# Designing a nanobody against ATP synthase subunit delta

The target is ATP synthase subunit delta from Bacillus thuringiensis.

Target sequence: MSNGIVAKRYAVALFKIAKEKHVLEMFEEELRLVQNVYEKNGELHSFLTQPNISKEQKKTFLANVFGSVSESILNTLYILIDNKRIDILSDIANEYVVLANEERNVADATVYSTRLLSEEEKLNIAEAFAKRTGKDAIRVKNVVDEDLLGGIKVRIGNRIYDGSLQGKLARIQRELMKNR

Starting nanobody, numbered sequentially rather than by an antibody scheme: QVQLVESGGGLVQPGGSLRLSCAASGRTDLLDNIHAMAWFRQAPGQGLEAVATINLIKGSIYYADSVKGRFTISRDNSKNTLYLQMNSLRAEDTAVYYCAAFVLDRTMDVYWGQGTLVTVSS

Predicted complex (target, then binder):
């Protein structure tokens, strides 16, 4: 099973607990806190991955250092130690953020275009897709793709929308074709 | 920012004792938010090992199995100083010893000292 699939399982489990306890933002902050420490301190990464240091010693160290985070987060770290999977911690945090964004009714969109979009154009796309998808907000990331002949392509999650599939995009696509 | 300064390393014969100190200084708001401190060590050719950790909020203490019963971690809150009393030293205790402070703010920052060399040799 790939690391991405495994990380998503952990993130879903944490997300369900966070929803039940109404602590979505707190778990997100705690996961980012632990992620930051792990990523920025190679010394700690080295310690936690050494096979000659017992799982009990690693867990006791984690309890001492991260004792301020929620029990659910700390228990997840223990399970990662037991399964020798501490290396997917960052992936778990990232997957949790995706789930939390969806719950807040927000989506991220990657907008491919032949030229950089203006802020007004990005706002228009965000508004159109918020209405289309029923989301409260769409956060637009614009990527220039020179292979994209004369069009706009919008990716939200696994769905792709191009200018030929959307009347609302056709207006923006025409503005781009004016070579402005 | 937090500065950590270790002292007390040196050359000692097997069976001897040393006391390491780690003085924390810097911004008062960061010093007040130190929630854990630790001693790590790294012997030549070896990975980094957490030797002892103290949680400053709960008072809980961790020791590596290799040092239990021989080393004692302690703290002087009035001086923001962490100590490691090392008794019954062995050749395998030879390492560079590092002090670390875990500062909880909106993120957790880890501050590291420069290290102090302990050599246990006949």
């Amino acid at each position: 099973m790939s690391n991405g699939i495994v990380a998503k399982r952990y993130a879903v489990a944490l997300f369900k607990i966070a929803k039940e306890k109404h602590v979505l933002e707190m778990f997100e902050e705690e996961l980012r806190l632990v992620q930051n420490v792990y990523e920025k301190n190679g010394e700690l990464h080295s310690f936690l991955t050494q096979p000659n240091i017992s799982k009990e010693q690693k867990k006791t160290f984690l309890a001492n250092v991260f004792g301020s985070v929620s029990e659910s987060i700390l228990n997840t770290l223990y399970i990662l130690i037991d399964n020798k999977r501490i290396d997917i911690l960052s992936d778990i945090a990232n997957e949790y953020v995706v789930l939390a964004n969806e719950e807040r009714n927000v989506a991220d969109a990657t907008v491919y275009s032949t030229r950089l979009l203006s802020e007004e154009e990005k706002l228009n796309i965000a508004e159109a897709f918020a209405k289309r998808t029923g989301k409260d907000a769409i956060r637009v990331k614009n990527v220039v793709d020179e292979d994209l002949l004369g069009g706009i392509k919008v990716r939200i999650g696994n769905r792709i929308y191009d200018g030929s599939l959307q009347g609302k995009l056709a207006r923006i696509q025409r503005e781009l074709m004016k070579n402005r | 920012q937090v500065q950590l300064v270790e002292s007390g390393g040196g050359l000692v014969q097997p069976g001897g004792s040393l006391r390491l100190s780690c003085a924390a200084s810097g911004r008062t708001d960061l010093l007040d938010n130190i929630h854990a401190m630790a001693w790590f060590r790294q012997a030549p050719g070896q990975g980094l090992e957490a030797v002892a950790t103290i949680n400053l909020i709960k008072g809980s203490i961790y020791y590596a199995d290799s040092v239990k019963g021989r080393f004692t971690i302690s703290r002087d809150n009035s001086k923001n100083t962490l100590y490691l009393q090392m008794n019954s030293l062995r050749a395998e205790d030879t390492a560079v010893y590092y002090c670390a402070a875990f500062v909880l703010d909106r993120t957790m920052d880890v501050y590291w000292g420069q290290g102090t060399l302990v050599t246990v040799s006949s």

Every structure and outcome here is a model's prediction, and none has been measured in an experiment.

## Round 1: What does Ile61Thr + Leu104Arg do?

The binder's Ile61, in CDR2, grazes target Asn64, and its Leu104, in CDR3, grazes target Leu33 and Ser68. With both changes, predicted binding is stronger, and this becomes the running best.

Arg104 rests against target Leu33 and hydrogen bonds to Ser68, plausibly because arginine combines a long nonpolar stem with a polar tip. Thr61 stays marginal, though neither change is tested alone. Elsewhere, the backbone of binder Asp65 gains a hydrogen bond to target Gln57, while binder His35 loses its bond to the backbone of target Val65.

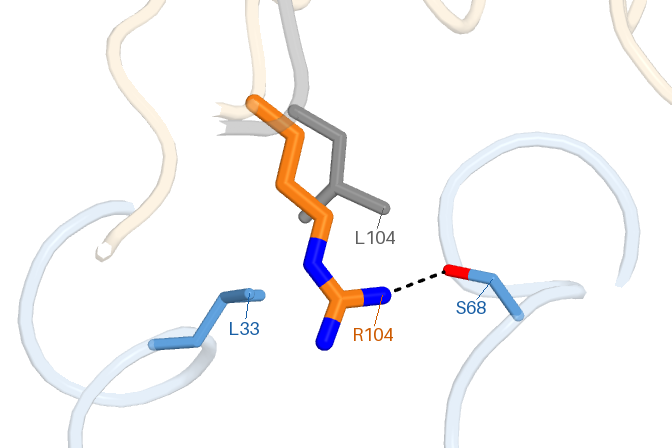
Leu104Arg, with the old side chain in gray, the new one in orange, and target Leu33 and Ser68 in blue. Here and below, any dashes link polar atoms that lie close in one sampled model; some don't hold up in repeat predictions, and the text doesn't count them.

## Round 2: How does Asn55Thr fare?

Binder Asn55, in CDR2, lies against target Asn64 and forms hydrogen bonds involving each residue's backbone. The variant is predicted to bind much more weakly than the running best, so Asn55 stays.

Thr55 keeps the contact but not the bonds. Hydrogen bonds from binder Lys58 to target Gly67 and from the binder's Ser60 side chain to Asn64 also go, although others form nearby. The shorter, branched threonine probably cannot support the loop's bonding geometry.

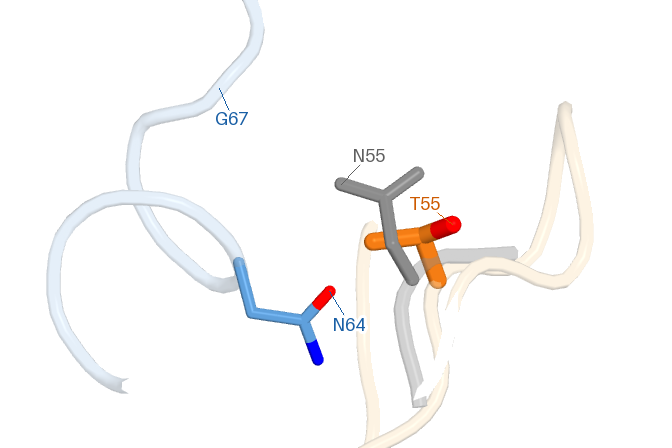
Asn55Thr beside target Asn64 and Gly67.

## Round 3: What comes of Thr53Gln + Met108Leu?

The binder's Thr53, in CDR2, touches target Phe61 and hydrogen bonds to Asn64. Its Met108, in CDR3, nestles among target Leu33, Val37 and Phe66, with a backbone hydrogen bond to Asn36. By the model, this design is far less likely to bind, and it is dropped.

The binder cannot be placed reliably, so new contacts are unknown. Glutamine may be too long, or leucine may lack methionine's flexible reach.

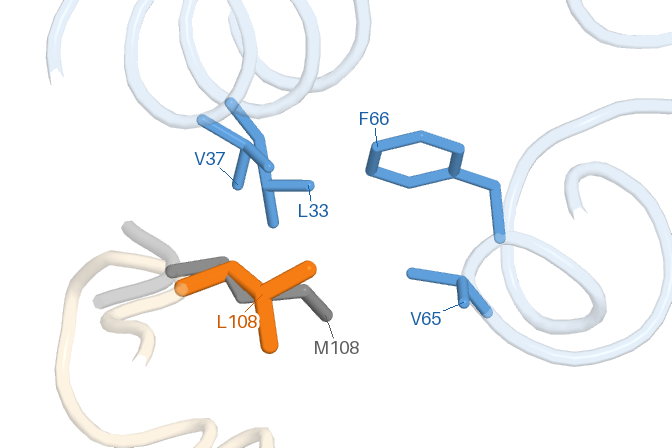
Met108Leu with target Leu33, Val37, Val65 and Phe66.

## Round 4: What is the effect of Val110Thr?

Binder Val110, in CDR3, sits against target Val37 and Asn41. Predicted affinity is far lower with threonine, so valine remains.

No dependable bound arrangement emerges. Threonine is nearly valine's shape, with a hydroxyl replacing a methyl, which suggests that this spot needs a nonpolar surface.

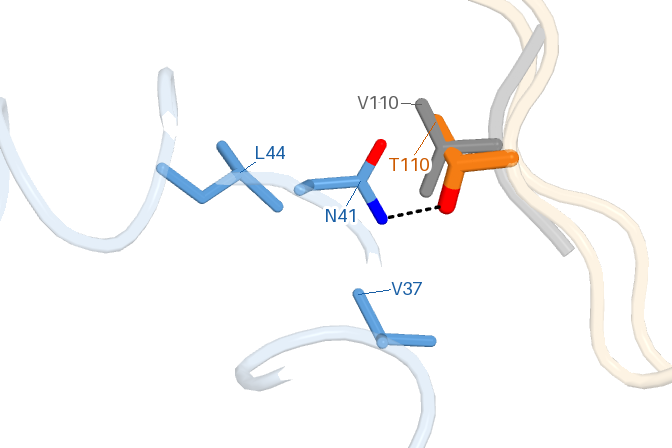
Val110Thr near target Val37, Asn41 and Leu44.

## Round 5: What happens with Ser60Thr?

Binder Ser60, in CDR2, hydrogen bonds to target Asn64 through both backbone and side chain. The change is predicted to be about neutral, and the running best keeps serine.

Threonine makes the same bonds, and binder His35 regains its bond to target Val65. The hydroxyl is preserved, and there seems to be room for an extra methyl.

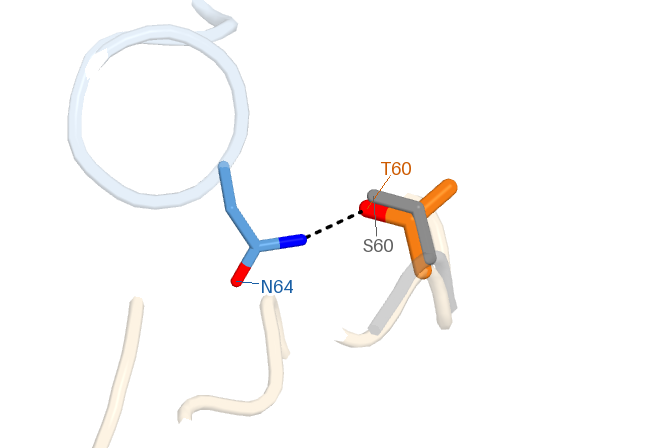
Ser60Thr beside target Asn64.

## Round 6: How does Ile54Leu + Asn55Thr compare?

In CDR2, binder Ile54 only brushes target Asn64, to which its neighbor Asn55 hydrogen bonds. Predicted binding is much weaker than for the running best, and neither change is kept.

Leu54 remains peripheral. As in round 2, Thr55 loses asparagine's bonds, and those from the binder's Lys58 and Ser60 side chains disappear, despite new bonds elsewhere. Asn55Thr is probably enough to explain the result.

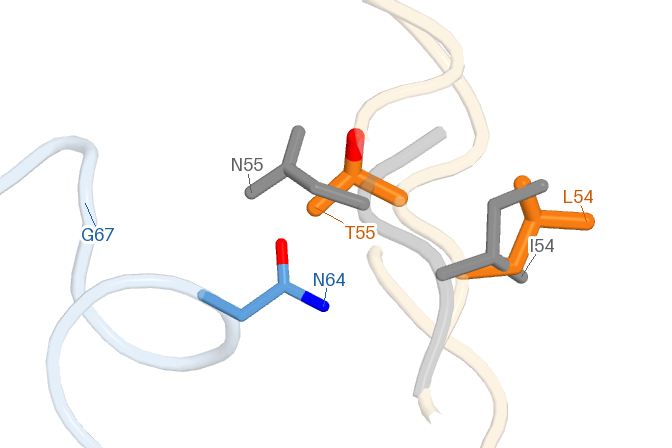
Ile54Leu + Asn55Thr with target Asn64 and Gly67.

## Round 7: What does Arg104Trp do?

Binder Arg104 leans on target Leu33 and hydrogen bonds to Ser68. The tryptophan variant is predicted to bind more weakly, so arginine stays.

Trp104 spreads over target Leu33, Ser68 and Val69 without that hydrogen bond, and binder Asp65 loses its backbone bond to target Gln57. Broader contact apparently does not make up for arginine's polar tip.

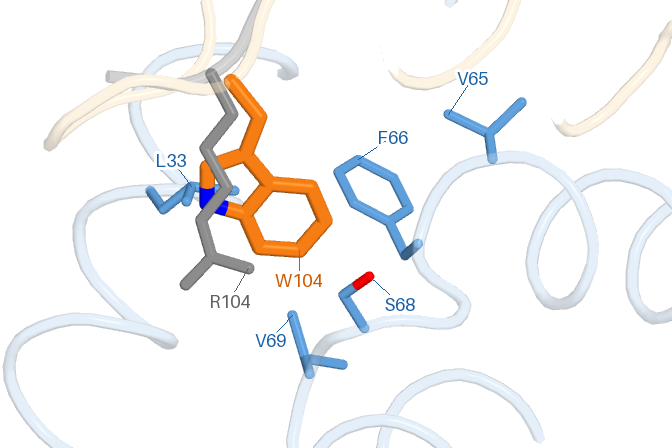
Arg104Trp among target Leu33, Val65, Phe66, Ser68 and Val69.

## Round 8: What follows from Tyr62Ser + Val110Ser?

The binder's Tyr62, in CDR2, lies across target Gln57, Thr60, Phe61 and Asn64, while its Val110 meets target Val37 and Asn41. The pair is predicted to be strongly deleterious and is discarded.

The model finds no convincing complex. Small, polar serines would strip contact surface from both sites, but their separate costs are unknown.

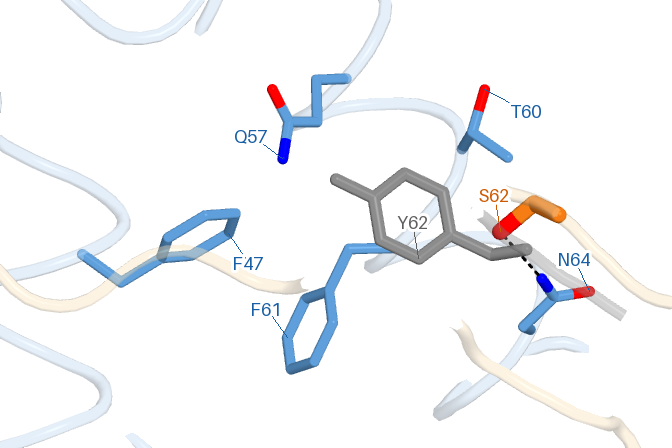
Tyr62Ser with target Phe47, Gln57, Thr60, Phe61 and Asn64.

## Round 9: How does Ser60Leu + Thr107Ile fare?

Binder Ser60 hydrogen bonds to target Asn64, and binder Thr107, in CDR3, skims target Arg32, Leu33 and Asn36. Predicted affinity is much lower, leaving the running best unchanged.

Ile107 settles against target Asn36, but Leu60 loses serine's bonds and hardly reaches Asn64. Binder Tyr62 also loses contact with Asn64. The missing hydroxyl at position 60 is a likely cause, though Ile107 may contribute.

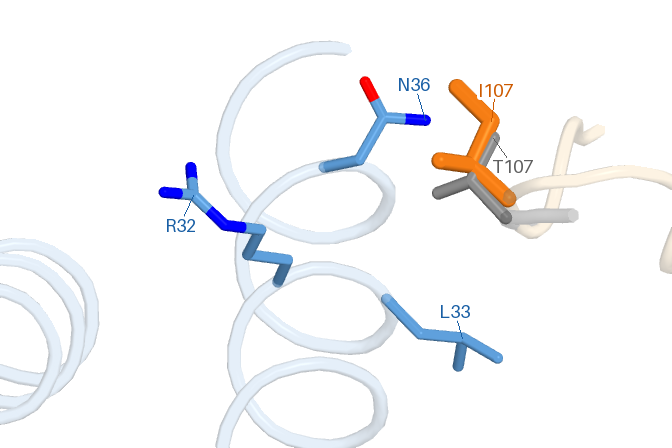
Thr107Ile near target Arg32, Leu33 and Asn36.

## Round 10: What about Tyr62Gln + Met108Phe?

Binder Tyr62 covers the target helix from Gln57 to Asn64, and binder Met108 contacts the target's nonpolar Leu33, Val37 and Phe66. The model rates this variant far less likely to bind, and it is set aside.

Its placement is too uncertain to read contacts from. Glutamine lacks tyrosine's broad ring, and rigid phenylalanine may not fit where methionine bends; either could be responsible.

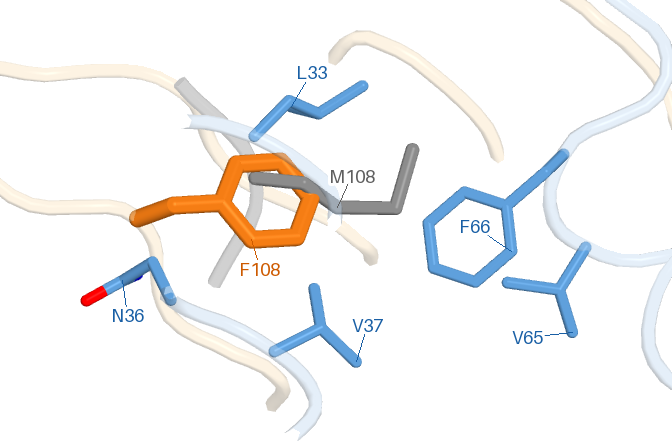
Met108Phe with target Leu33, Asn36, Val37, Val65 and Phe66.

## Round 11: What comes of Arg104Trp + Val110Tyr?

In the binder's CDR3, Arg104 meets target Leu33 and Ser68, and Val110 meets target Val37 and Asn41. Predicted binding is far weaker, so both residues stay as they were.

No trustworthy pose results. Arg104Trp alone costs less in round 7, suggesting that bulky tyrosine at position 110 adds to the harm.

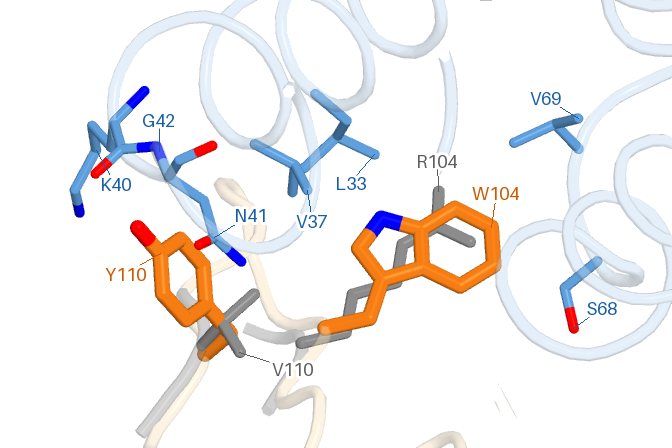
Arg104Trp + Val110Tyr with target residues including Leu33, Val37, Asn41 and Ser68.

## Round 12: What happens with Arg104Asn + Val110Phe?

These changes again replace binder Arg104, bonded to target Ser68, and binder Val110, beside target Val37 and Asn41. The design is predicted to bind much more weakly and is not kept.

The binding geometry is again unresolved. Phenylalanine is nonpolar but may be too large, while asparagine may fall short of arginine's reach.

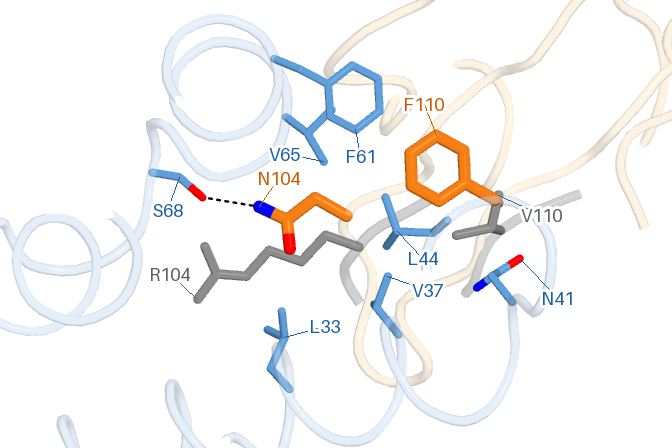
Arg104Asn + Val110Phe with target residues including Leu33, Val37, Asn41, Leu44 and Ser68.

## Round 13: How does Thr61Met + Val110His compare?

Binder Thr61 only grazes target Asn64, whereas binder Val110 presses against target Val37 and Asn41. By the model, binding is much less likely, and the running best stands.

The modelled position is unreliable. Because residue 61 is marginal and every other Val110 variant fares badly, the larger, polar histidine is the likelier cause.

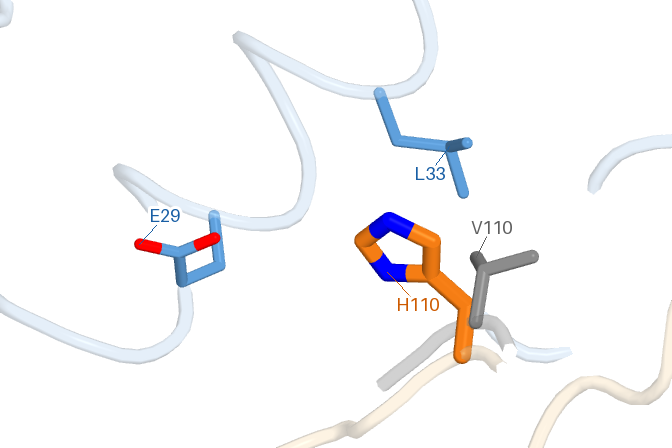
Val110His with target Glu29 and Leu33, the old binder superimposed on the new pose.

## Round 14: What is the effect of Thr107Asp?

Binder Thr107 has only glancing contact with target Arg32, Leu33 and Asn36. Predicted affinity is about the same, and the change is not carried forward.

Asp107 contacts and hydrogen bonds to target Asn36. However, binder Tyr62 loses contact with target Asn64, and binder Asp65 loses its backbone bond to target Gln57. The gains and losses may cancel.

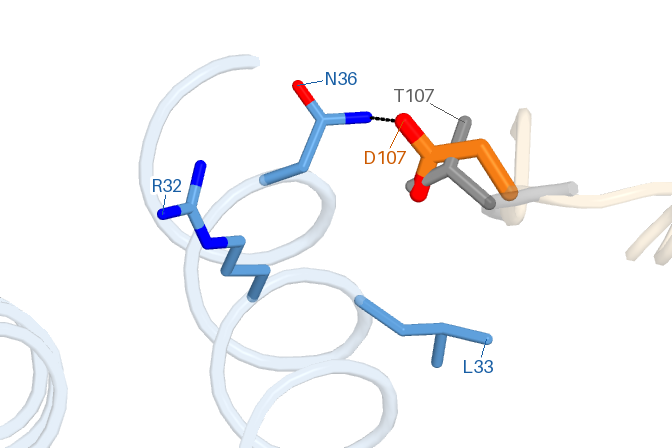
Thr107Asp near target Arg32, Leu33 and Asn36.

## Round 15: What does Asn55His do?

Binder Asn55 both touches and hydrogen bonds to target Asn64. Histidine here is predicted to be strongly deleterious, so asparagine is retained.

Like threonine, His55 touches Asn64 without bonding to it, and binder Lys58 loses its bond to the backbone of target Gly67. The site seems to need the particular geometry of asparagine's amide, beyond mere polarity.

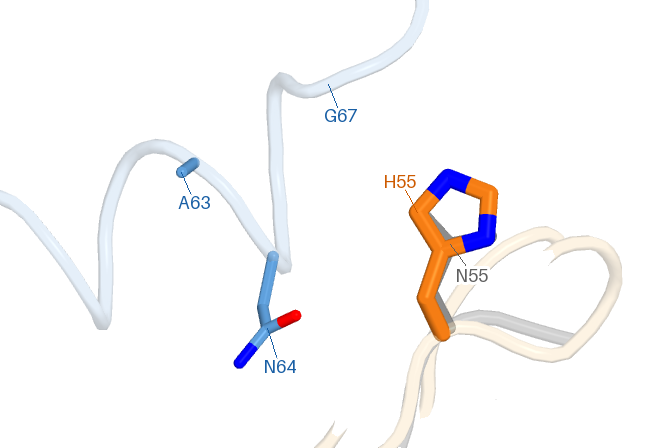
Asn55His beside target Ala63, Asn64 and Gly67.

## Round 16: What follows from Tyr62Leu + Asp109Gln?

Binder Tyr62 spans target Gln57, Thr60, Phe61 and Asn64, and binder Asp109, in CDR3, hydrogen bonds to target Asn36. Predicted binding is much weaker, and the pair is dropped.

Leu62 reaches only target Thr60 and Phe61, while Gln109 merely brushes Asn36. Binder Ala50 also loses contact with target Phe61. Reduced coverage of the helix and the lost bond to Asn36 could each matter.

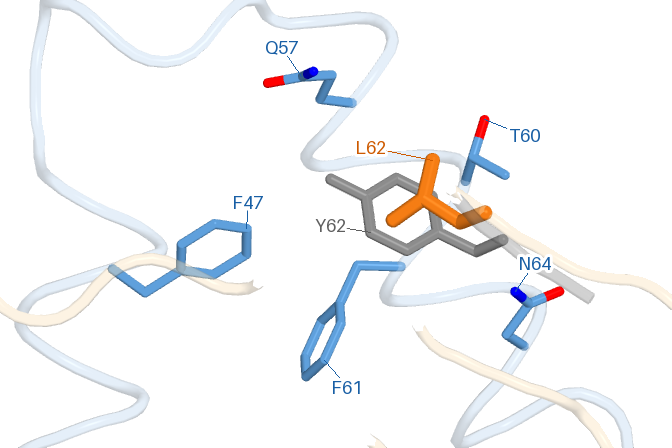
Tyr62Leu with target Phe47, Gln57, Thr60, Phe61 and Asn64.

## Round 17: How does Ser60Thr + Arg106Gly fare?

Binder Ser60 hydrogen bonds to target Asn64, while binder Arg106, in CDR3, has no lasting contact with the target. The variant is predicted to bind more tightly and becomes the running best.

The binder's Thr60 keeps serine's bonds, and Gly106 finds no consistent partner. Since Ser60Thr alone is neutral in round 5, the gain probably comes from Arg106Gly or the combination. The contacts do not explain it, though glycine may let the loop bend more easily.

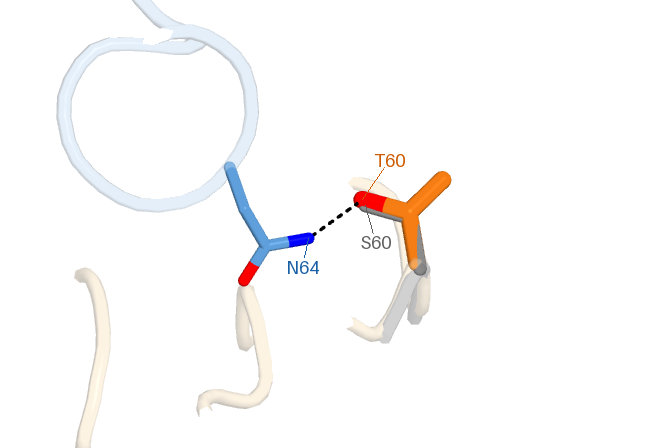
Ser60Thr next to target Asn64.

## Round 18: What about Tyr62Ser + Phe102Val?

Binder Tyr62 now hydrogen bonds to target Gln57 as well as covering its helix, and binder Phe102, in CDR3, rests on target Leu44 and Val65. Predicted affinity is far lower than for the running best, so both rings stay.

Ser62 touches target Thr60 and bonds to Asn64 but gives up Gln57 and Phe61, and Val102 scarcely reaches target Val65. Lost aromatic surface is the likely cause, at either site or both.

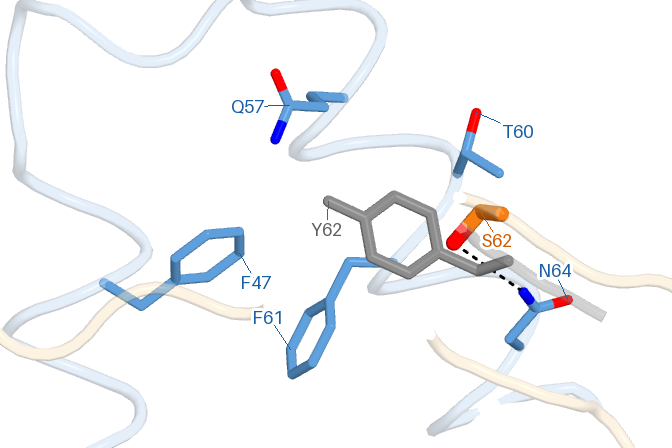
Tyr62Ser beside target Phe47, Gln57, Thr60, Phe61 and Asn64.

## Round 19: What happens with His35Gln?

Binder His35, in CDR1, makes only faint contact with target Ser68 in the running best. Predicted binding is stronger with glutamine, and the change is kept.

Gln35 touches Ser68 just as lightly, so the contacts offer no explanation.

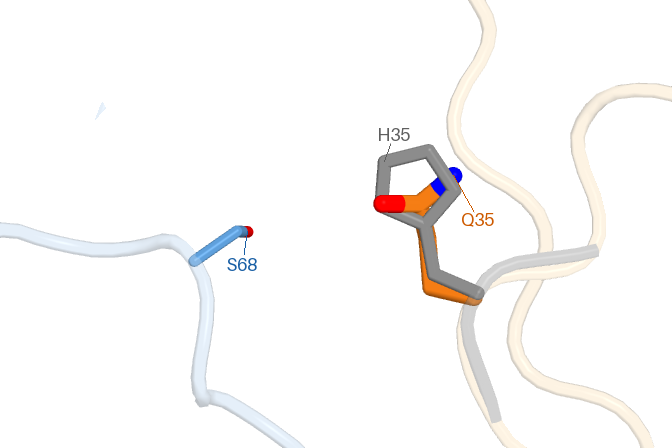
His35Gln near target Ser68.

## Which design comes out best?

The round 19 design carries His35Gln + Ser60Thr + Ile61Thr + Leu104Arg + Arg106Gly. It is predicted to bind much more tightly than the starting nanobody, and its interface is modelled with confidence.

Final sequence: QVQLVESGGGLVQPGGSLRLSCAASGRTDLLDNIQAMAWFRQAPGQGLEAVATINLIKGTTYYADSVKGRFTISRDNSKNTLYLQMNSLRAEDTAVYYCAAFVRDGTMDVYWGQGTLVTVSS

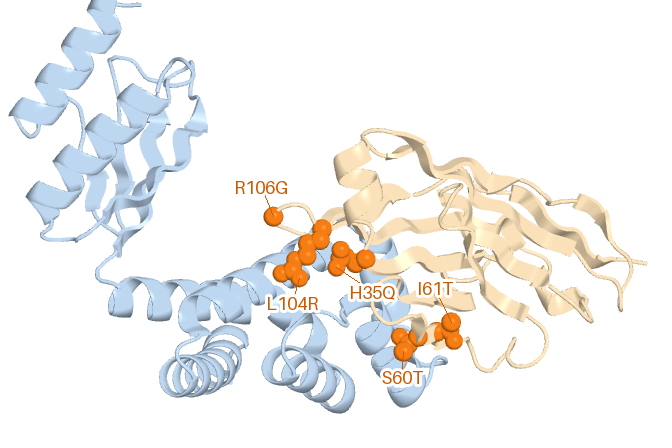
The final complex, with the target in pale blue, the binder in pale orange, and side chains that differ from the start as orange spheres.

## What does this target want from a binder?

The predictions favor nonpolar cover for the target's helices, edged by well-placed hydrogen bonds. The binder's CDR3 supplies flexible Met108 against target Leu33, Val37 and Phe66, small nonpolar Val110 against target Val37 and Asn41, and aromatic Phe102 against target Leu44 and Val65. In CDR2, Tyr62 lays a broad ring along the target from Gln57 to Asn64. The evidence for positions 62, 102 and 108 comes only from paired changes. Framework residues Phe40, Leu48, Ala50 and Trp112, never varied, extend the cover over target Glu43, Leu44, Phe47 and Phe61.

Around target Asn64, the predictions favor asparagine at binder position 55 and a small hydroxyl side chain at 60. Near target Leu33 and Ser68, they favor a long side chain with a polar tip, such as Arg104. Binder Gln35 and Gly106 belong to the favored design for reasons the contacts do not reveal.

They argue against adding polarity or bulk at binder position 110, replacing Asn55, shrinking the aromatic side chains, or trading an existing hydrogen bond for more nonpolar contact.